Design review of a minibinder against rice germin-like protein 12-4

The binder covers a surface formed mostly by the N-terminal stretch of putative germin-like protein 12-4 from Oryza sativa subsp. japonica: a short strand and the loops on either side of it. The binder is an 83-residue minibinder that meets this surface with its second helix and second strand.

Target sequence: SDPSPLQDFCVADKHSPVRVNGLPCKDAKDVSVDDFFLAANLDKPMDTTKSKAGSNVTLINVMKLAGLNTLSISMARIDYAPKGQNPPHTHPRATEILTVLEGSLYVGFVTSNQANRENKLFTKTLNKGDVFVFPQGLIHFQFNPSYDKPAVAIAALSSQNPGAITIANAVFGSHPPISDDVLAKAFQVDKKAMDWLQAQFWENNHN

Starting binder sequence: MIILVKLYPDRSEKNPPPMTLRELYRYFRRYFDEEIVDAIMRTIRYLIRMDMFDENDILYLDIEVEMEDGSERSYYAEVRRER

Predicted structure:
Amino acid sequence: SDPSPLQDFCVADKHSPVRVNGLPCKDAKDVSVDDFFLAANLDKPMDTTKSKAGSNVTLINVMKLAGLNTLSISMARIDYAPKGQNPPHTHPRATEILTVLEGSLYVGFVTSNQANRENKLFTKTLNKGDVFVFPQGLIHFQFNPSYDKPAVAIAALSSQNPGAITIANAVFGSHPPISDDVLAKAFQVDKKAMDWLQAQFWENNHN
Amino acid sequence: MIILVKLYPDRSEKNPPPMTLRELYRYFRRYFDEEIVDAIMRTIRYLIRMDMFDENDILYLDIEVEMEDGSERSYYAEVRRER
Repeated sequence: SDPSPLQDFCVADKHSPVRVNGLPCKDAKDVSVDDFFLAANLDKPMDTTKSKAGSNVTLINVMKLAGLNTLSISMARIDYAPKGQNPPHTHPRATEILTVLEGSLYVGFVTSNQANRENKLFTKTLNKGDVFVFPQGLIHFQFNPSYDKPAVAIAALSSQNPGAITIANAVFGSHPPISDDVLAKAFQVDKKAMDWLQAQFWENNHN
Repeated sequence: MIILVKLYPDRSEKNPPPMTLRELYRYFRRYFDEEIVDAIMRTIRYLIRMDMFDENDILYLDIEVEMEDGSERSYYAEVRRER
């Protein structure tokens, strides 16, 4: 690694009209301990009933905690209802490491295209206290297989702003929509089936 | 170690010659108030101190300033260090 920075931090000045490769540094004389603190309540359950997928992600990134600027980490709590999931998605700018705090989770990721055009699925059922890694950019998911018990995970991500692309929302629910000529051929289904899939994500397309 | 900045102002017909950091400060002060220029320079100095240079000793910068009228001034820059 680099021998070490000569300056310990660059607290984000989120209200500055200036950007220099992203958020500029706040003047050091205006920095306080509160720039490194957030009363986030990550130990408390979050409501999962507003998500059709049955999960709730509480992300602590640089926009919520300015002291993270330039430090290449963020943190999340994820709550999963019984049979809830964080559906297939990617973090374009981060690797994620995750541990289960309550319940169990079936998790996995899919590799990029391999030399033989195969994409490999790696999966595991995690119990409380188990740890799993989702490599940067790869499609991954978590699913709570229990019919009656919630699950909870805590994750760290290797970016102050990891990003997220939920595959189904992006593909079927973009605004404006991807042409059904493109999608029907790509998914090898007729256009009627594709129209139906896009309609399942209609609210993302029209709000 | 010597630091030189090649600045490429957006919408400029002619780029200034390579500048030291002190000269860059003065350049930006022609167009912006002290508070804005201080934010720019503070962040550049931080990136230099964090050794954010590539394998050719070049640090690439995208600098944007939102003006009061909502317009944007943009600059591309290459910060080079002498070995």

At the start, the binder's second strand makes backbone hydrogen bonds with target Pro17, Arg19 and Asn21. Its second helix lies across target Val18, Val20, Pro24 and Cys25 and reaches the loop around target Leu6 and Gln7. Every structure here is predicted, and every effect on binding is a computational judgment of that structure, with nothing measured. Each mutant is compared with the parent sequence, meaning the best design up to that point, and all edits are to the binder.

1. A39N, D51N and E64F: a worse binder, by prediction. On the helix, Ala39 rests against target Val18; Asn39 keeps that contact, reaches Pro24 and hydrogen bonds to target Asp13 and Ser16. Binder Asn51, in a loop, only grazes the target's N-terminus, while Phe64 keeps the strand's backbone bond to target Arg19 and also leans against that residue. Elsewhere the helix gains some contacts but loses others, including that of binder Ile36 with target Val18. A shifted helix may outweigh the new bonds, though no single edit can be blamed. The parent sequence stays.

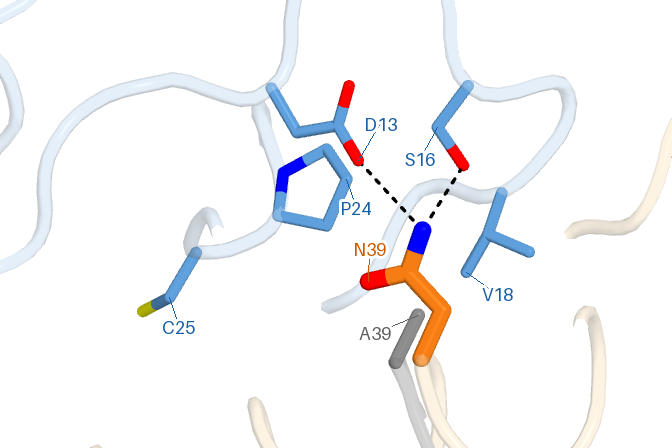
The A39N site, with the old side chain in gray, the new one in orange, and target Asp13, Ser16, Val18, Pro24 and Cys25 in blue. Here and below, any dashes link polar atoms that lie close in one sampled model; only those that persist from model to model count as bonds in the text.

2. R49G yields a binder predicted to grip the target about as firmly as the parent sequence does. Arg49, toward the end of the helix, lies against target Leu6, whereas glycine makes a backbone hydrogen bond with it. Binder Tyr46 leaves target Thr70 and bonds to the backbone of Phe9, as binder Met50 moves against Thr70. The arginine side chain seems dispensable, perhaps because its neighbours compensate. The edit is not kept.

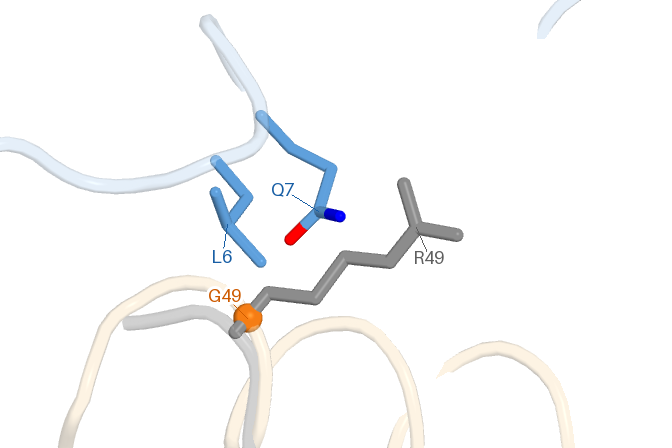
R49G beside target Leu6 and Gln7.

3. M50E appears to impair predicted binding to the target. Met50, on the helix, only brushes target Gln7, and glutamate finds no lasting partner. Binder Arg22 and Tyr25 pick up polar contacts at the target's N-terminus, so the contacts do not readily explain the decline. One possibility is that a negative charge is unwelcome near a target loop carrying Asp2 and Asp8. Met50 remains.

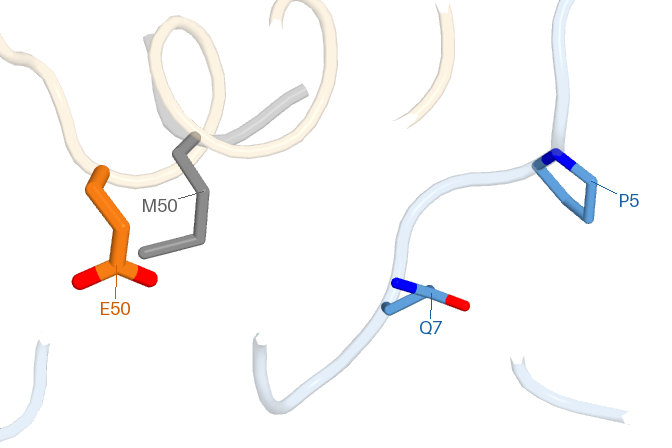
M50E with target Pro5 and Gln7.

4. The computed verdict on P9R, T43N and E66L is greatly reduced binding. The mutant cannot be placed reliably on the target, so its contacts are unknown. In the parent sequence, Pro9 has no steady contact, Glu66 lies against target Pro17 and pairs with its backbone, and Thr43 nestles among target Val20, Pro24 and Cys25 while hydrogen bonding to the Cys25 backbone. Threonine offers both a methyl group and a hydroxyl to that site, making the more polar asparagine a plausible culprit, but the edits are not separated. All are dropped.

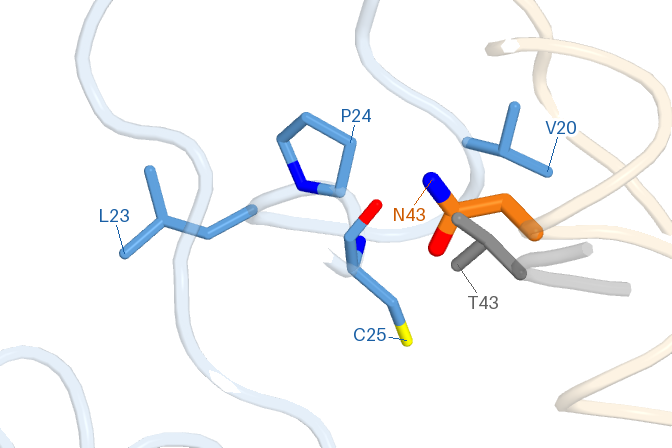
T43N among target Val20, Leu23, Pro24 and Cys25.

5. R49Q and D62N: no real change in predicted binding. Binder Gln49 rests against target Leu6 as arginine does. On the binder's strand, Asn62 retains the hydrogen bonds that Asp62 makes with target Asn21. These use the binder's backbone, which probably explains why removing the side chain's charge matters little. The parent sequence is unchanged.

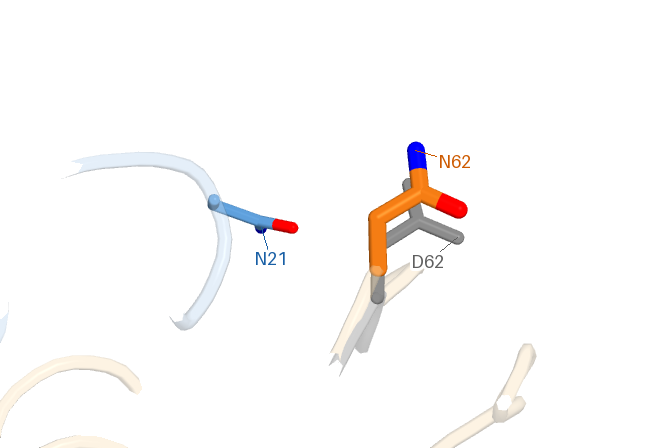
D62N next to target Asn21.

6. A39T with R49Q yields a binder expected to grip the target slightly more firmly than the parent sequence. Binder Thr39 keeps alanine's contact with target Val18 and extends to Pro24, while Gln49 settles against target Gln7 and hydrogen bonds to its backbone. A small branched side chain plausibly fills the space between valine and proline better than alanine does. R49Q brings no evident gain in mutant 5, which points toward Thr39 without isolating it. Both edits are carried forward.

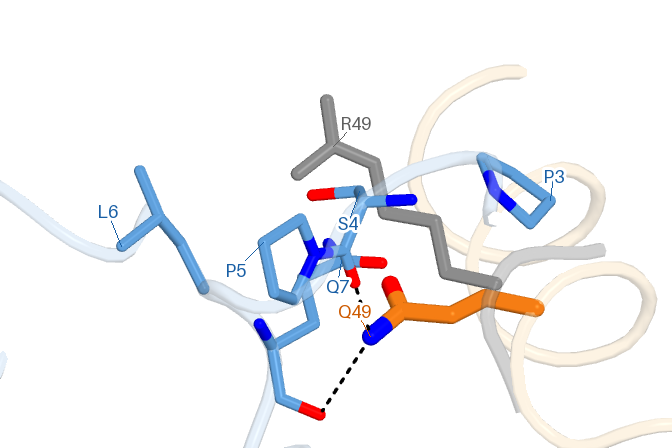
R49Q alongside the target segment from Pro3 to Gln7.

7. P9F, T20S and Q49E appear to have essentially no effect on modelled binding. Binder positions 9, in the first strand, and 20, in a loop, form no lasting contact with the target before or after. Glu49 still hydrogen bonds to target Gln7, though no longer to its backbone, and now leans on Pro5. This end of the helix seems able to meet the target loop in several equivalent ways. None of the edits is retained.

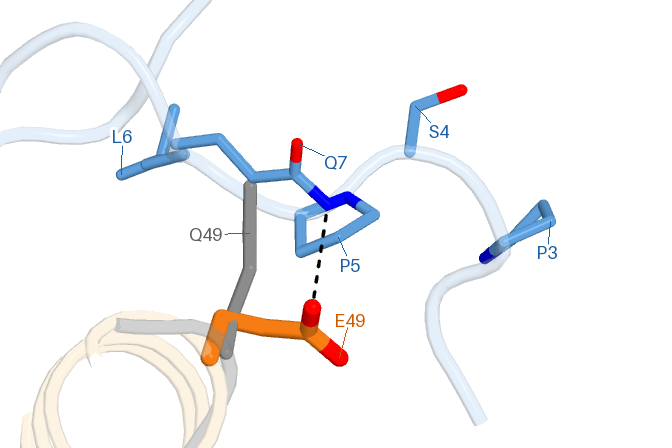
Q49E with target Pro3, Ser4, Pro5, Leu6 and Gln7.

8. The verdict on T39V, Q49F and S74V is roughly unchanged predicted binding. Binder Val39 covers target Val18 and Pro24 just as threonine does, suggesting that shape counts for more there than the hydroxyl. Phe49 gives up the hydrogen bond to target Gln7 and merely skims the loop, while Val74, in the third strand, stays off the interface. A new salt bridge from binder Arg45 to target Asp2 may offset the lost bond. The parent sequence stands.

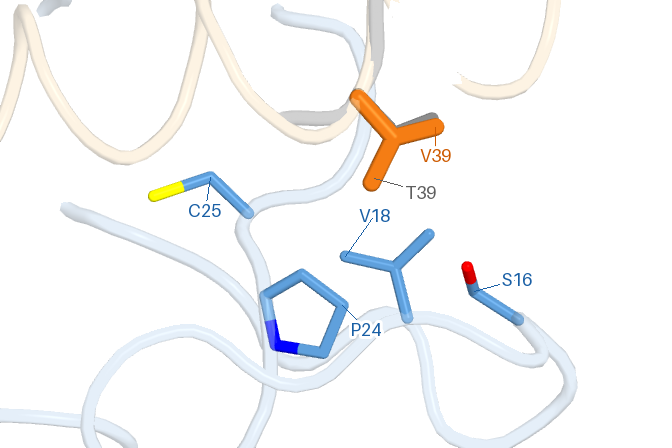
T39V with target Ser16, Val18, Pro24 and Cys25.

9. Q49R and Y76F: no appreciable change in computed binding. The restored Arg49 stretches along target Pro3, Ser4 and Gln7, hydrogen bonding to Ser4 in place of the Gln7 backbone. Binder position 76, in the third strand, engages the target with neither ring. The added contacts seem to buy little, perhaps because fixing a long, flexible side chain against a terminal loop has its own cost. Neither edit is kept.

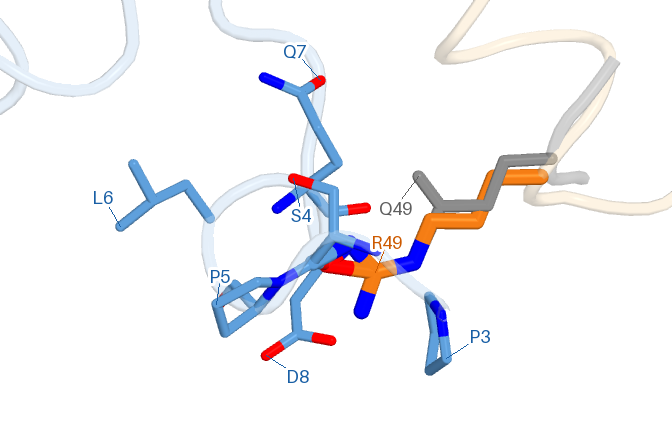
Q49R alongside the target segment from Pro3 to Asp8.

10. M1G, M50K and D62N yield a binder predicted to grip the target more firmly than the parent sequence. The contacts hardly explain it: binder residue 1 remains off the interface, Asn62 keeps the same backbone bonds to target Asn21, and Lys50 trades a faint contact with target Gln7 for one with Asp8. A positive charge near that aspartate could help, which would also fit the decline with glutamate at binder position 50, but lysine is not tested alone. All three edits enter the parent sequence.

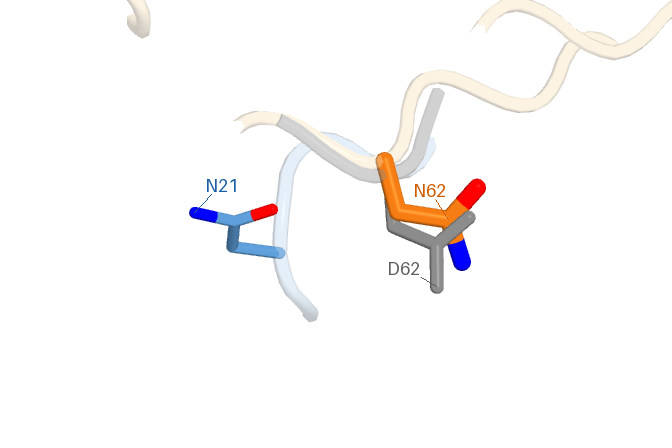
D62N and target Asn21.

11. D33S and N62D appear to leave predicted binding about where it is. Binder position 33 lies in a loop with no lasting target contact, and Asp62 bonds to target Asn21 as asparagine does. Binder Gln49 exchanges its bond to the target's Gln7 backbone for contact with Pro5. Together with mutant 5, this suggests that Asp and Asn are interchangeable at position 62, and that the preceding gain owes more to M50K or M1G. The parent sequence keeps Asp33 and Asn62.

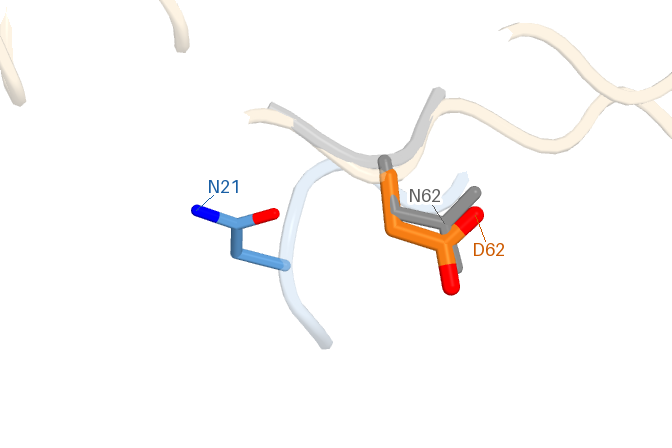
N62D beside target Asn21.

12. The computed verdict on L47Y is improved binding. Leu47, on the helix, scarcely reaches target Val20 and Asn21. Tyrosine lies against Val20 and hydrogen bonds to its backbone, although binder Ile63 loses its own contact with that valine. As this is a lone edit, the gain belongs to it, probably because the longer side chain both covers a nonpolar surface and brings a hydroxyl to the target's main chain. Tyr47 is carried forward.

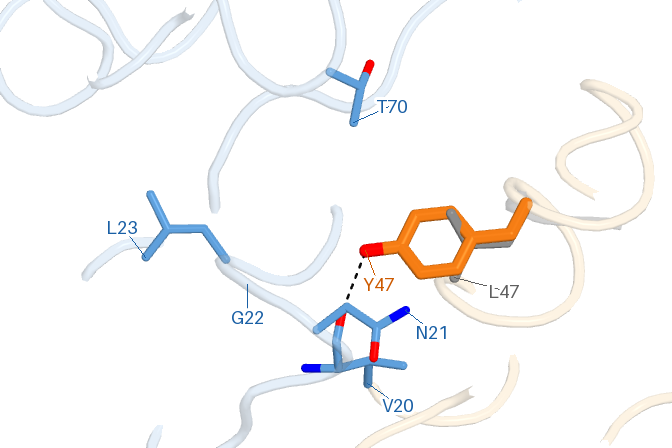
L47Y with target Val20, Asn21, Gly22, Leu23 and Thr70.

13. R42E: a worse binder in the prediction. From the helix, Arg42 runs along target Cys25, Lys26 and Asp27, donating a hydrogen bond to the Cys25 backbone and forming a salt bridge with Asp27. Glutamate loses all of this and bonds to target Ser4 and Gln7 instead. The reversed charge is likely repelled by Asp27, and new contacts from binder Arg22 and Arg45 to the target's N-terminus do not make up the difference. Arg42 stays.

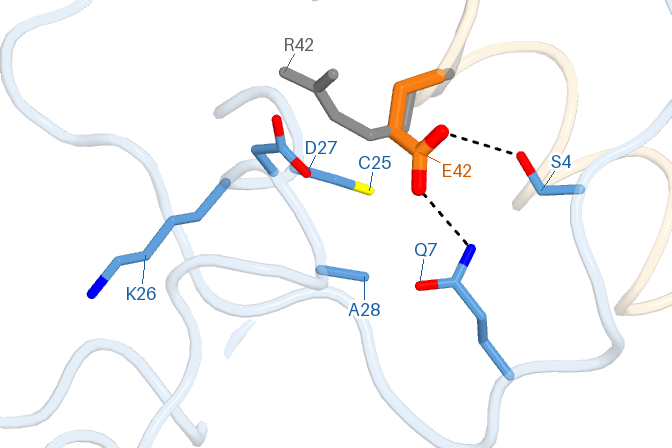
R42E with target Ser4, Gln7, Cys25, Lys26, Asp27 and Ala28.

14. L61Q yields a binder expected to grip the target far less firmly than the parent sequence. Both leucine and glutamine at this strand position make only glancing contact with target Val20 and Asn21, so the effect looks indirect. Binder Tyr47 loses its packing and its hydrogen bond with target Val20, and binder Glu66 no longer lies against Pro17. Leucine may supply hydrophobic support that holds the binder's helix and strand in position, a job poorly suited to a polar amide. The edit is discarded.

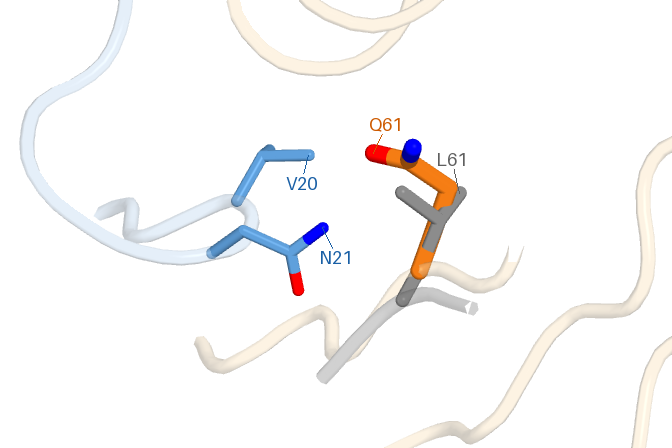
L61Q near target Val20 and Asn21.

15. Y47N and M52Q appear to impair modelled binding. Binder Asn47 retains only a marginal contact with target Val20 and lacks tyrosine's bond to its backbone. Binder position 52, in a loop, has no stable target contact with either side chain. Asparagine is presumably too short to replace the ring, consistent with mutant 12, although an effect of M52Q cannot be excluded. The parent sequence is retained.

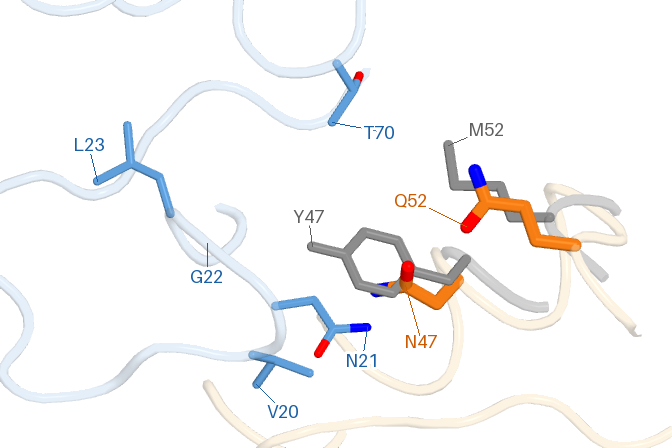
The Y47N and M52Q mutant with target Val20, Asn21, Gly22, Leu23 and Thr70.

16. The verdict on I36W, Q49I and L61T is reduced predicted binding. On the helix, Trp36 adds target Val18 to isoleucine's contact with Pro17, and Ile49 rests on target Leu6, as Gln49 does in the current parent sequence. Thr61 stays at the fringe of target Val20 and Asn21, while binder Glu66 again loses its packing against Pro17. That echo of mutant 14 casts suspicion on replacing Leu61, though the bulky tryptophan may also contribute. None of the edits is kept.

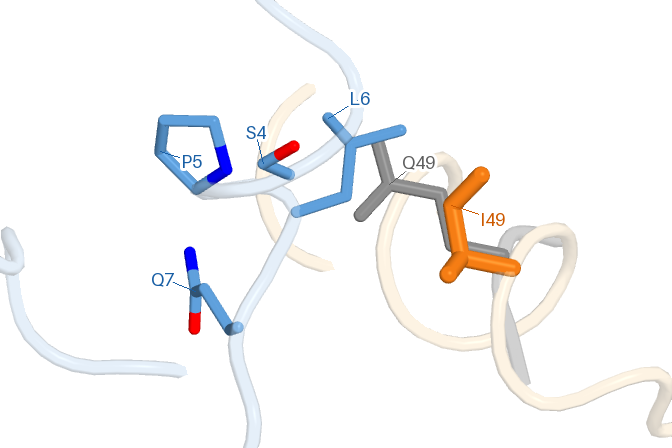
Q49I with target Ser4, Pro5, Leu6 and Gln7.

The best design overall is mutant 12, which carries M1G, A39T, L47Y, R49Q, M50K and D62N. It is predicted to bind far better than the starting design, and its interface is modelled with confidence.

Final binder sequence: GIILVKLYPDRSEKNPPPMTLRELYRYFRRYFDEEIVDTIMRTIRYYIQKDMFDENDILYLNIEVEMEDGSERSYYAEVRRER

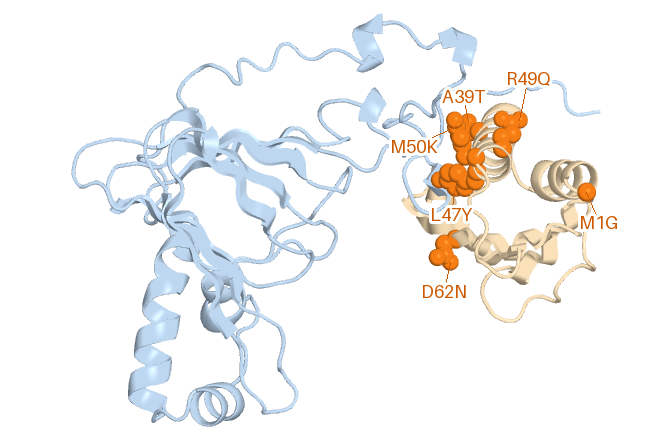
The whole final complex, with the target in pale blue, the binder in pale orange and the side chains that differ from the start as orange spheres.

The predictions favor a binder that pairs a strand with the target's backbone and lays a helix over the adjoining nonpolar patch. Binder positions 60, 62, 64 and 66 supply the backbone bonds to target Asn21, Arg19 and Pro17, with Asp or Asn equally acceptable at 62. On the helix, Ile36 and Ile40 cover target Pro17 and Val18, and a small branched residue, Thr or Val, suits position 39. Binder Thr43 and Tyr46 both meet target Cys25, though neither is tested alone. The clearest preferences are for arginine at binder position 42, facing target Asp27, and tyrosine at 47, reaching target Val20. Leucine is favored at binder position 61, apparently as structural support, and lysine may help at 50, while position 49 accepts widely different side chains. The predictions argue against glutamate at binder positions 42 and 50 and a polar replacement for Leu61, and, less certainly because other edits accompany them, against asparagine at 39, 43 or 47.